Client: The target is bacterial dihydrofolate reductase.

Target sequence: MNLIAAVDKNWAIGKNNELLVRIPMDQKFFRETTTGKVVVMGRKTLESFPNGLPLKNRTNIVLTHNPNYKVNGAIVVHSLDELHEELKKYNSEDVYVIGGEKIYEQLLDECDVAHITKIDYAYDADAYFPNLDEKPEWEITADSDEQTYFDLEFYFYKYERR

Starting minibinder: HLYDEEKELGEMLLITAEAAFNKIVKSGPVTRSKILKLADVVIEEYSKLGISKELQKKILEEEIKKIEDSDKKDHYKEVLARV

Consultant: All the structures and binding outcomes here are computer predictions, not measurements.

Client: What does Leu9Asp do in the binder's first helix?

Consultant: It ranks far worse than the starting design. Leu9 only grazes the target's Arg31, and with aspartate there the binder has no reliable placement. Losing so faint a contact doesn't explain the drop.

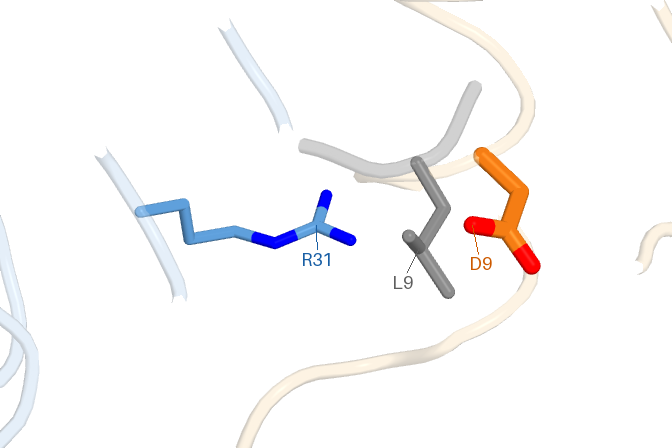
Leu9Asp beside Arg31, with the old side chain in gray, the new one in orange and the target in blue. Only one of the repeated predictions is pictured each time, with dashes for its possible hydrogen bonds; the description keeps to bonds found in a majority of the models.

Client: And Glu45Phe, in the second helix?

Consultant: That is predicted to weaken binding greatly. Glu45 rests against the target's Tyr149 and Phe150 and hydrogen-bonds to the Phe150 backbone. A phenyl ring cannot make that bond, which may be why no convincing complex emerges.

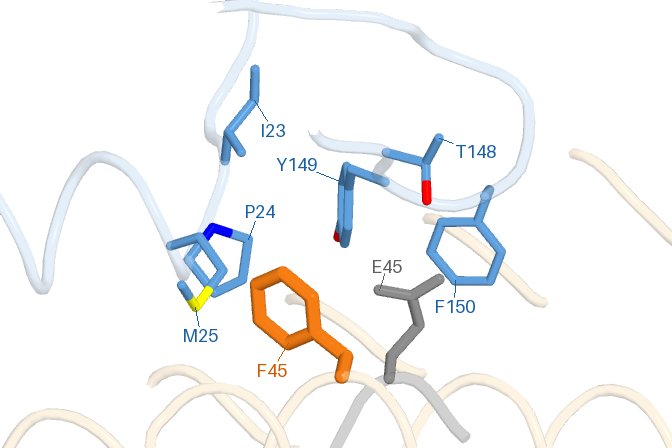
Glu45Phe overlaid on the earlier pose, near target Pro24, Met25, Tyr149 and Phe150.

Client: What about Glu45Ile?

Consultant: It also ranks far worse, with no dependable pose. Isoleucine is smaller than phenylalanine but just as nonpolar, suggesting that the missing hydrogen bond matters more than size.

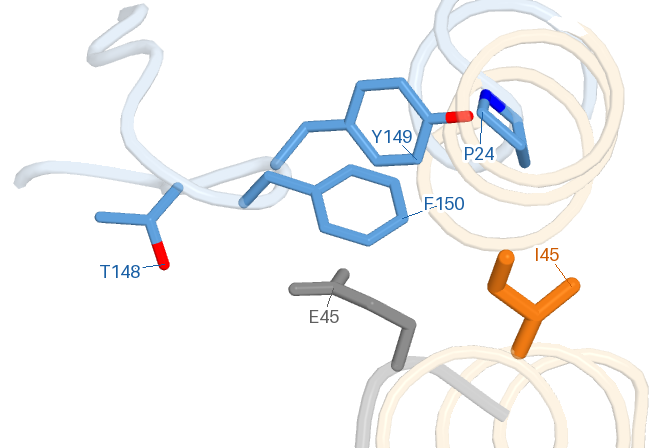
Glu45Ile overlaid on the earlier pose, near target Thr148, Tyr149 and Phe150.

Client: How does Glu8Gly fare in the first helix?

Consultant: It is expected to be a much weaker binder. Glu8 lies along the target's Arg31 and forms salt bridges with it and Arg58. Glycine offers those arginines no side chain and may loosen the helix too; the binder's position becomes uncertain.

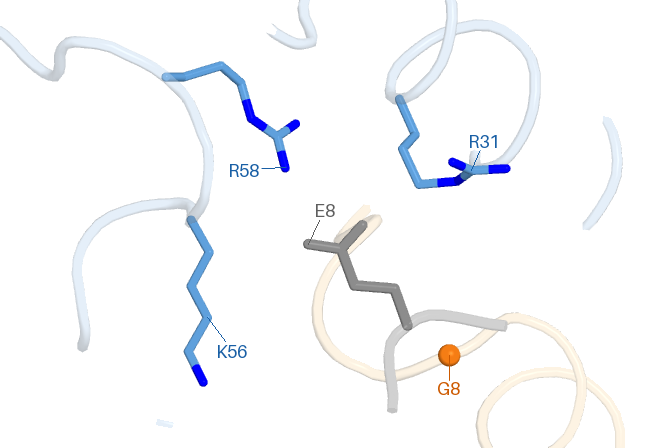
Glu8Gly superimposed on the earlier pose, with target Arg31, Lys56 and Arg58.

Client: And Glu8Ser?

Consultant: This too is predicted to diminish binding sharply, leaving no clear docked arrangement. Serine is polar but short and neutral, so the likely shared problem is lost charge and packing beside the arginines.

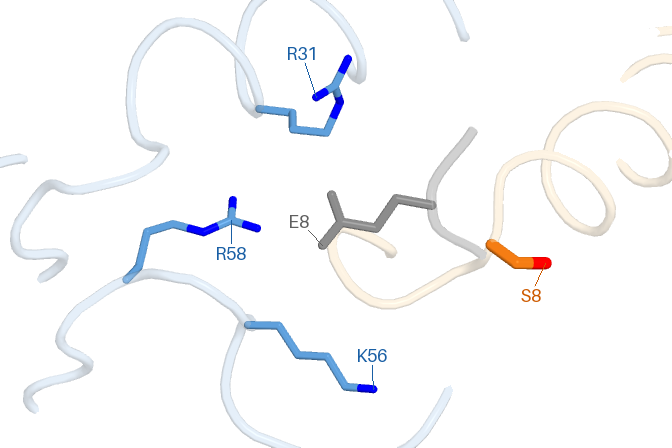
Glu8Ser superimposed on the earlier pose, with target Arg31, Lys56 and Arg58.

Client: What happens with Met12Leu, one helical turn along?

Consultant: It ranks better and becomes the best design so far. Methionine touches the target's Pro24, Gln27 and Lys28, and leucine keeps Pro24 and Lys28. Elsewhere, binder Thr16 gains contact with target Tyr149, while binder Glu8 loses its bridge to Arg58. The less flexible leucine may fit more neatly against the proline ring and lysine's hydrocarbon stem.

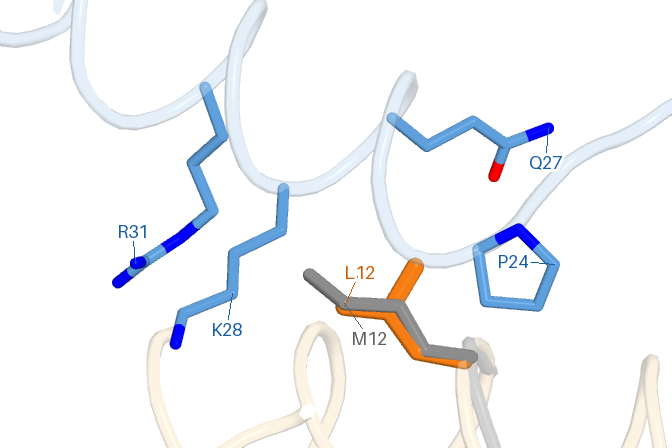
Met12Leu among target Pro24, Gln27, Lys28 and Arg31.

Client: The next round pairs Glu5Gly with Leu9Asp, both in the first helix. What follows?

Consultant: The pair is predicted to strengthen binding, and both are carried forward. Position 5 only brushes the target's Arg31 before and after, whereas Asp9 now forms a salt bridge with it. Leu9Asp alone ranked far worse in the starting design, so its effect seems to depend on its neighbors. Removing Glu5 might ease crowding of negative charges, but Leu12 is also present now, and neither replacement can take sole credit.

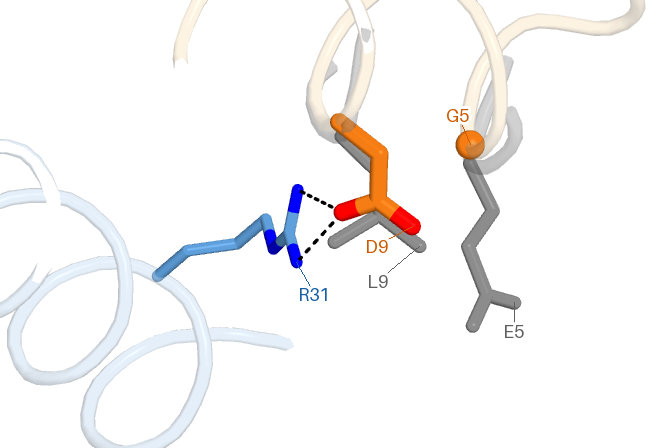
Glu5Gly and Leu9Asp beside target Arg31.

Client: How about Asp4Glu in the first helix with Leu49Gln in the second?

Consultant: Together they rank far worse than the best design so far. Glu4 gains a salt bridge to the target's Lys56, which Asp4 hardly reaches. Gln49 keeps Leu49's contact with target Pro24 and its backbone hydrogen bond to Lys28, but loses Met25. A polar amide may suit that hydrophobic patch poorly, though the two replacements aren't tested separately.

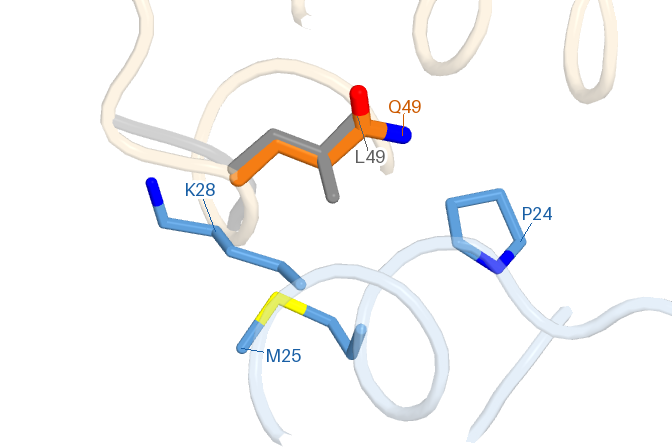
Leu49Gln with target Pro24, Met25 and Lys28.

Client: What does Lys48Leu do in the second helix?

Consultant: That variant is predicted to bind far more weakly, and it finds no settled position. Lys48 leans on the target's Met25 and hydrogen-bonds to Thr148, including its backbone. Leucine retains hydrocarbon but lacks the reach and amino group that those bonds probably need.

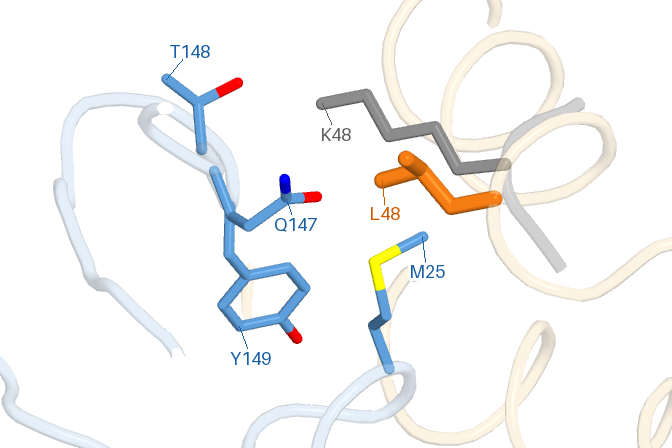
Lys48Leu placed on the earlier pose, near target Met25, Gln147, Thr148 and Tyr149.

Client: And Tyr3Thr, in the binder's opening loop?

Consultant: It is predicted to boost binding and joins the best design so far. Neither residue stays in touch with the target, so the contacts don't explain the gain.

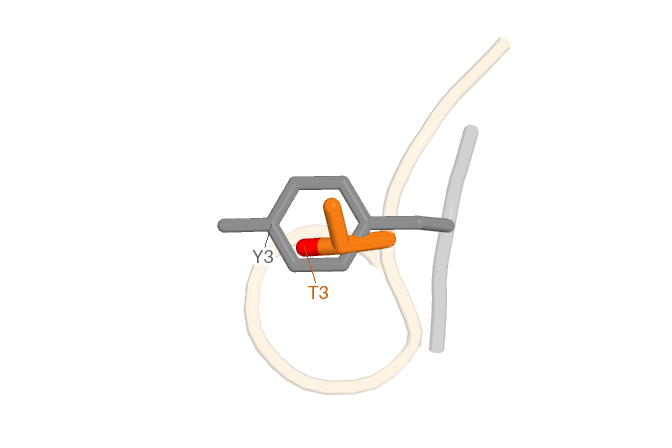
Tyr3Thr, with no target residue near enough to show.

Client: What comes of combining Ala20Gly and Lys23Leu in the first helix?

Consultant: The ranking is about the same, and neither is kept. Ala20 and Lys23 both sit against the target's Phe150. Gly20 nearly loses that contact, Leu23 maintains it, and binder Val42 joins in. The packing around the ring may simply be redistributed.

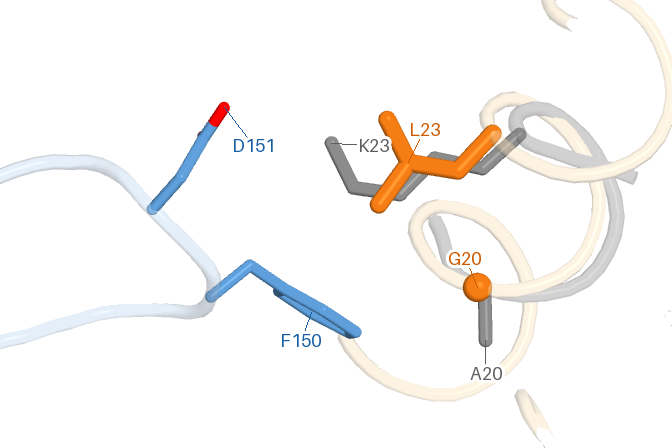
Ala20Gly and Lys23Leu near target Phe150 and Asp151.

Client: What about Thr16Phe, in the middle of that helix?

Consultant: A much weaker binder is expected. Thr16 touches the target's Phe150, whereas Phe16 meets Pro24 and Tyr149 instead. Binder Leu38 picks up Phe150, but binder Glu45 loses its hydrogen bond and its packing against Tyr149 and Phe150. The large ring appears to disrupt the glutamate's hold on that loop.

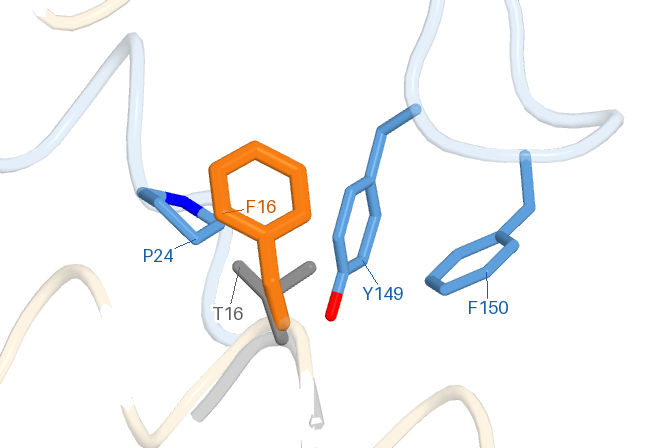
Thr16Phe among target Pro24, Tyr149 and Phe150.

Client: And His1Gln, at the binder's N-terminus?

Consultant: Predicted binding is essentially unchanged, so His1 stays. Neither side chain makes a lasting contact with the target from this loop.

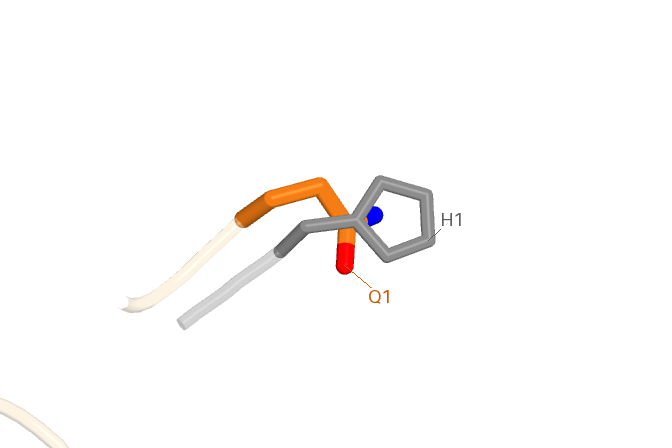
His1Gln, with no target residue close enough to draw.

Client: Back in the second helix, how does Glu45Arg do?

Consultant: It is predicted to weaken binding severely. No trustworthy pose remains in place of Glu45's contacts with the target's Tyr149 and Phe150. Arginine is polar, but it reverses the charge and donates hydrogen bonds where glutamate accepts them. Taken with phenylalanine and isoleucine, this suggests the site favors an acceptor for the Phe150 backbone.

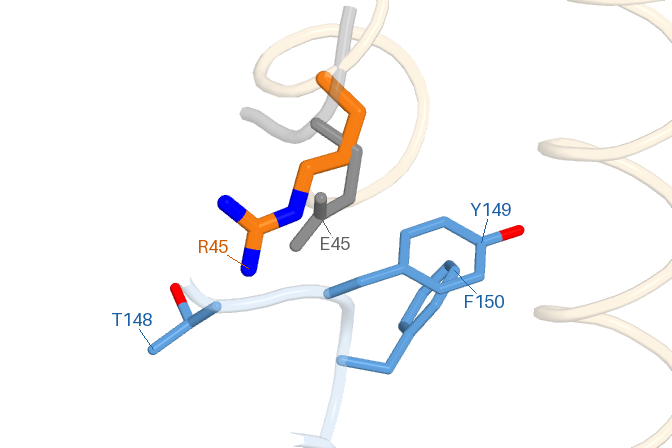
Glu45Arg beside target Thr148, Tyr149 and Phe150.

Client: What is the effect of Glu8Asp in the first helix?

Consultant: It ranks about level, and Glu8 is retained. The shorter aspartate still lies against the target's Arg31 but loses the salt bridge. Since glycine and serine fared so badly, packing and a nearby negative charge may matter more than the bridge itself. Those rounds lacked binder Asp9, however, which could be compensating here.

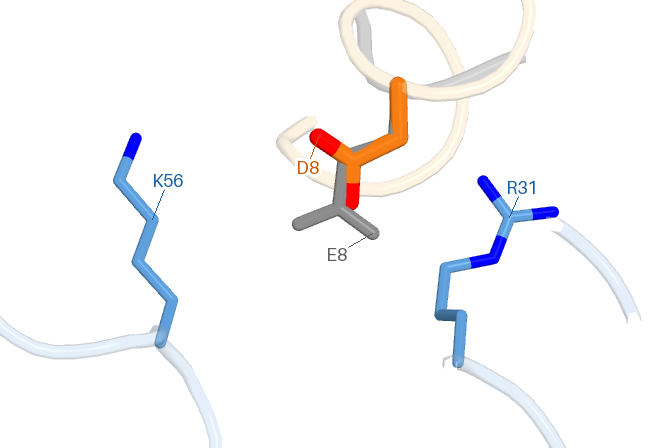
Glu8Asp with target Arg31 and Lys56.

Client: And Ala19Asp, further along that helix?

Consultant: This design is predicted to bind more tightly and becomes the best so far. Alanine touches only the target's Phe150. Aspartate keeps that contact, adds packing and a hydrogen bond with Tyr149, and forms a salt bridge with Arg22. Its carboxylate seems to reach polar partners at the edge of the aromatic patch that a methyl group cannot use.

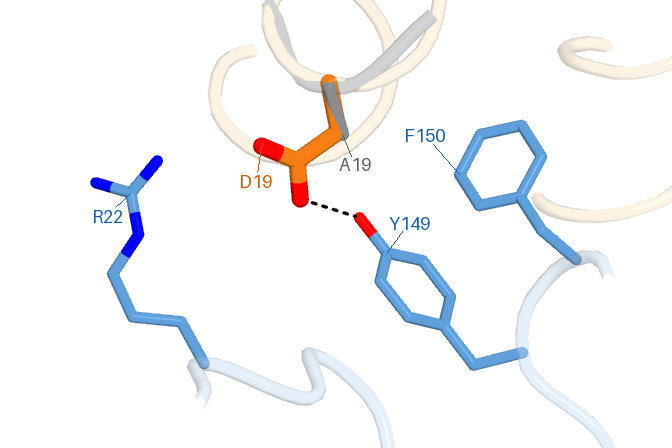
Ala19Asp with target Arg22, Tyr149 and Phe150.

Client: How does Thr16Ile compare?

Consultant: It makes little difference to predicted binding, so Thr16 remains. Isoleucine keeps threonine's contact with the target's Phe150 and adds Pro24 and Tyr149, with no evident benefit. Its branched, threonine-like shape may fit where phenylalanine is too bulky.

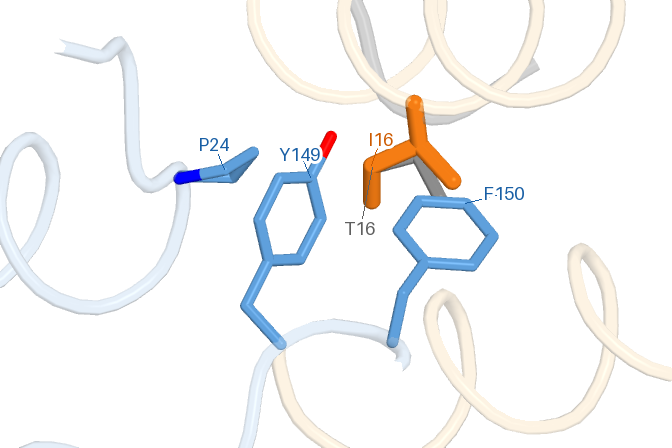
Thr16Ile among target Pro24, Tyr149 and Phe150.

Client: Which design is best overall?

Consultant: The one carrying Tyr3Thr, Glu5Gly, Leu9Asp, Met12Leu and Ala19Asp. It ranks far better than the start, and its interface is predicted with confidence.

Its sequence: HLTDGEKEDGELLLITAEDAFNKIVKSGPVTRSKILKLADVVIEEYSKLGISKELQKKILEEEIKKIEDSDKKDHYKEVLARV

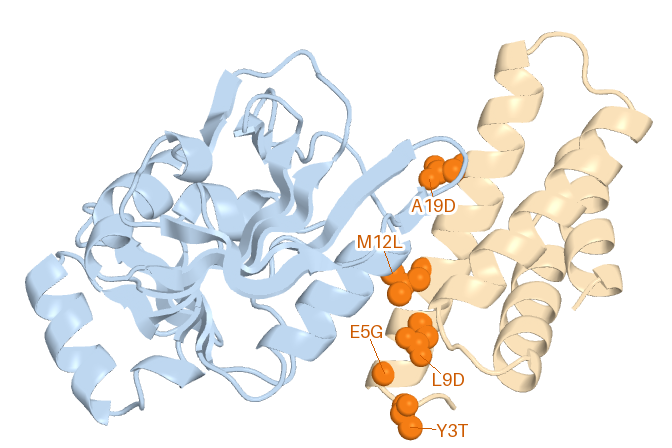
The whole final complex, with the target pale blue, the binder pale orange and side chains that differ from the start as orange spheres.

Client: So what does this target want from a binder?

Consultant: The predictions favor a compact hydrophobic center flanked by acidic side chains. Binder Leu12, Ile15 and Leu49 gather around the target's Pro24, with Leu49 also covering Met25. Binder Thr16, Ala20, Lys23 and Val41 surround the target's Phe150, where modest changes are tolerated. Among the binder's acids, Glu8 and Asp9 pair with target Arg31, Asp9 also with Lys28, and Glu18 and Asp19 with Arg22.

On the second helix, the predictions favor glutamate at 45 and lysine at 48, which hydrogen-bond to the target's backbone at Phe150 and Thr148. They argue against a nonpolar or positive residue at 45, leucine at 48, a small neutral residue at 8, a bulky ring at 16 and, less certainly, a polar residue at 49. Aspartate at 9 is favored only in the company of Gly5 and Leu12 among these designs, so a new charge is best judged together with its neighbors.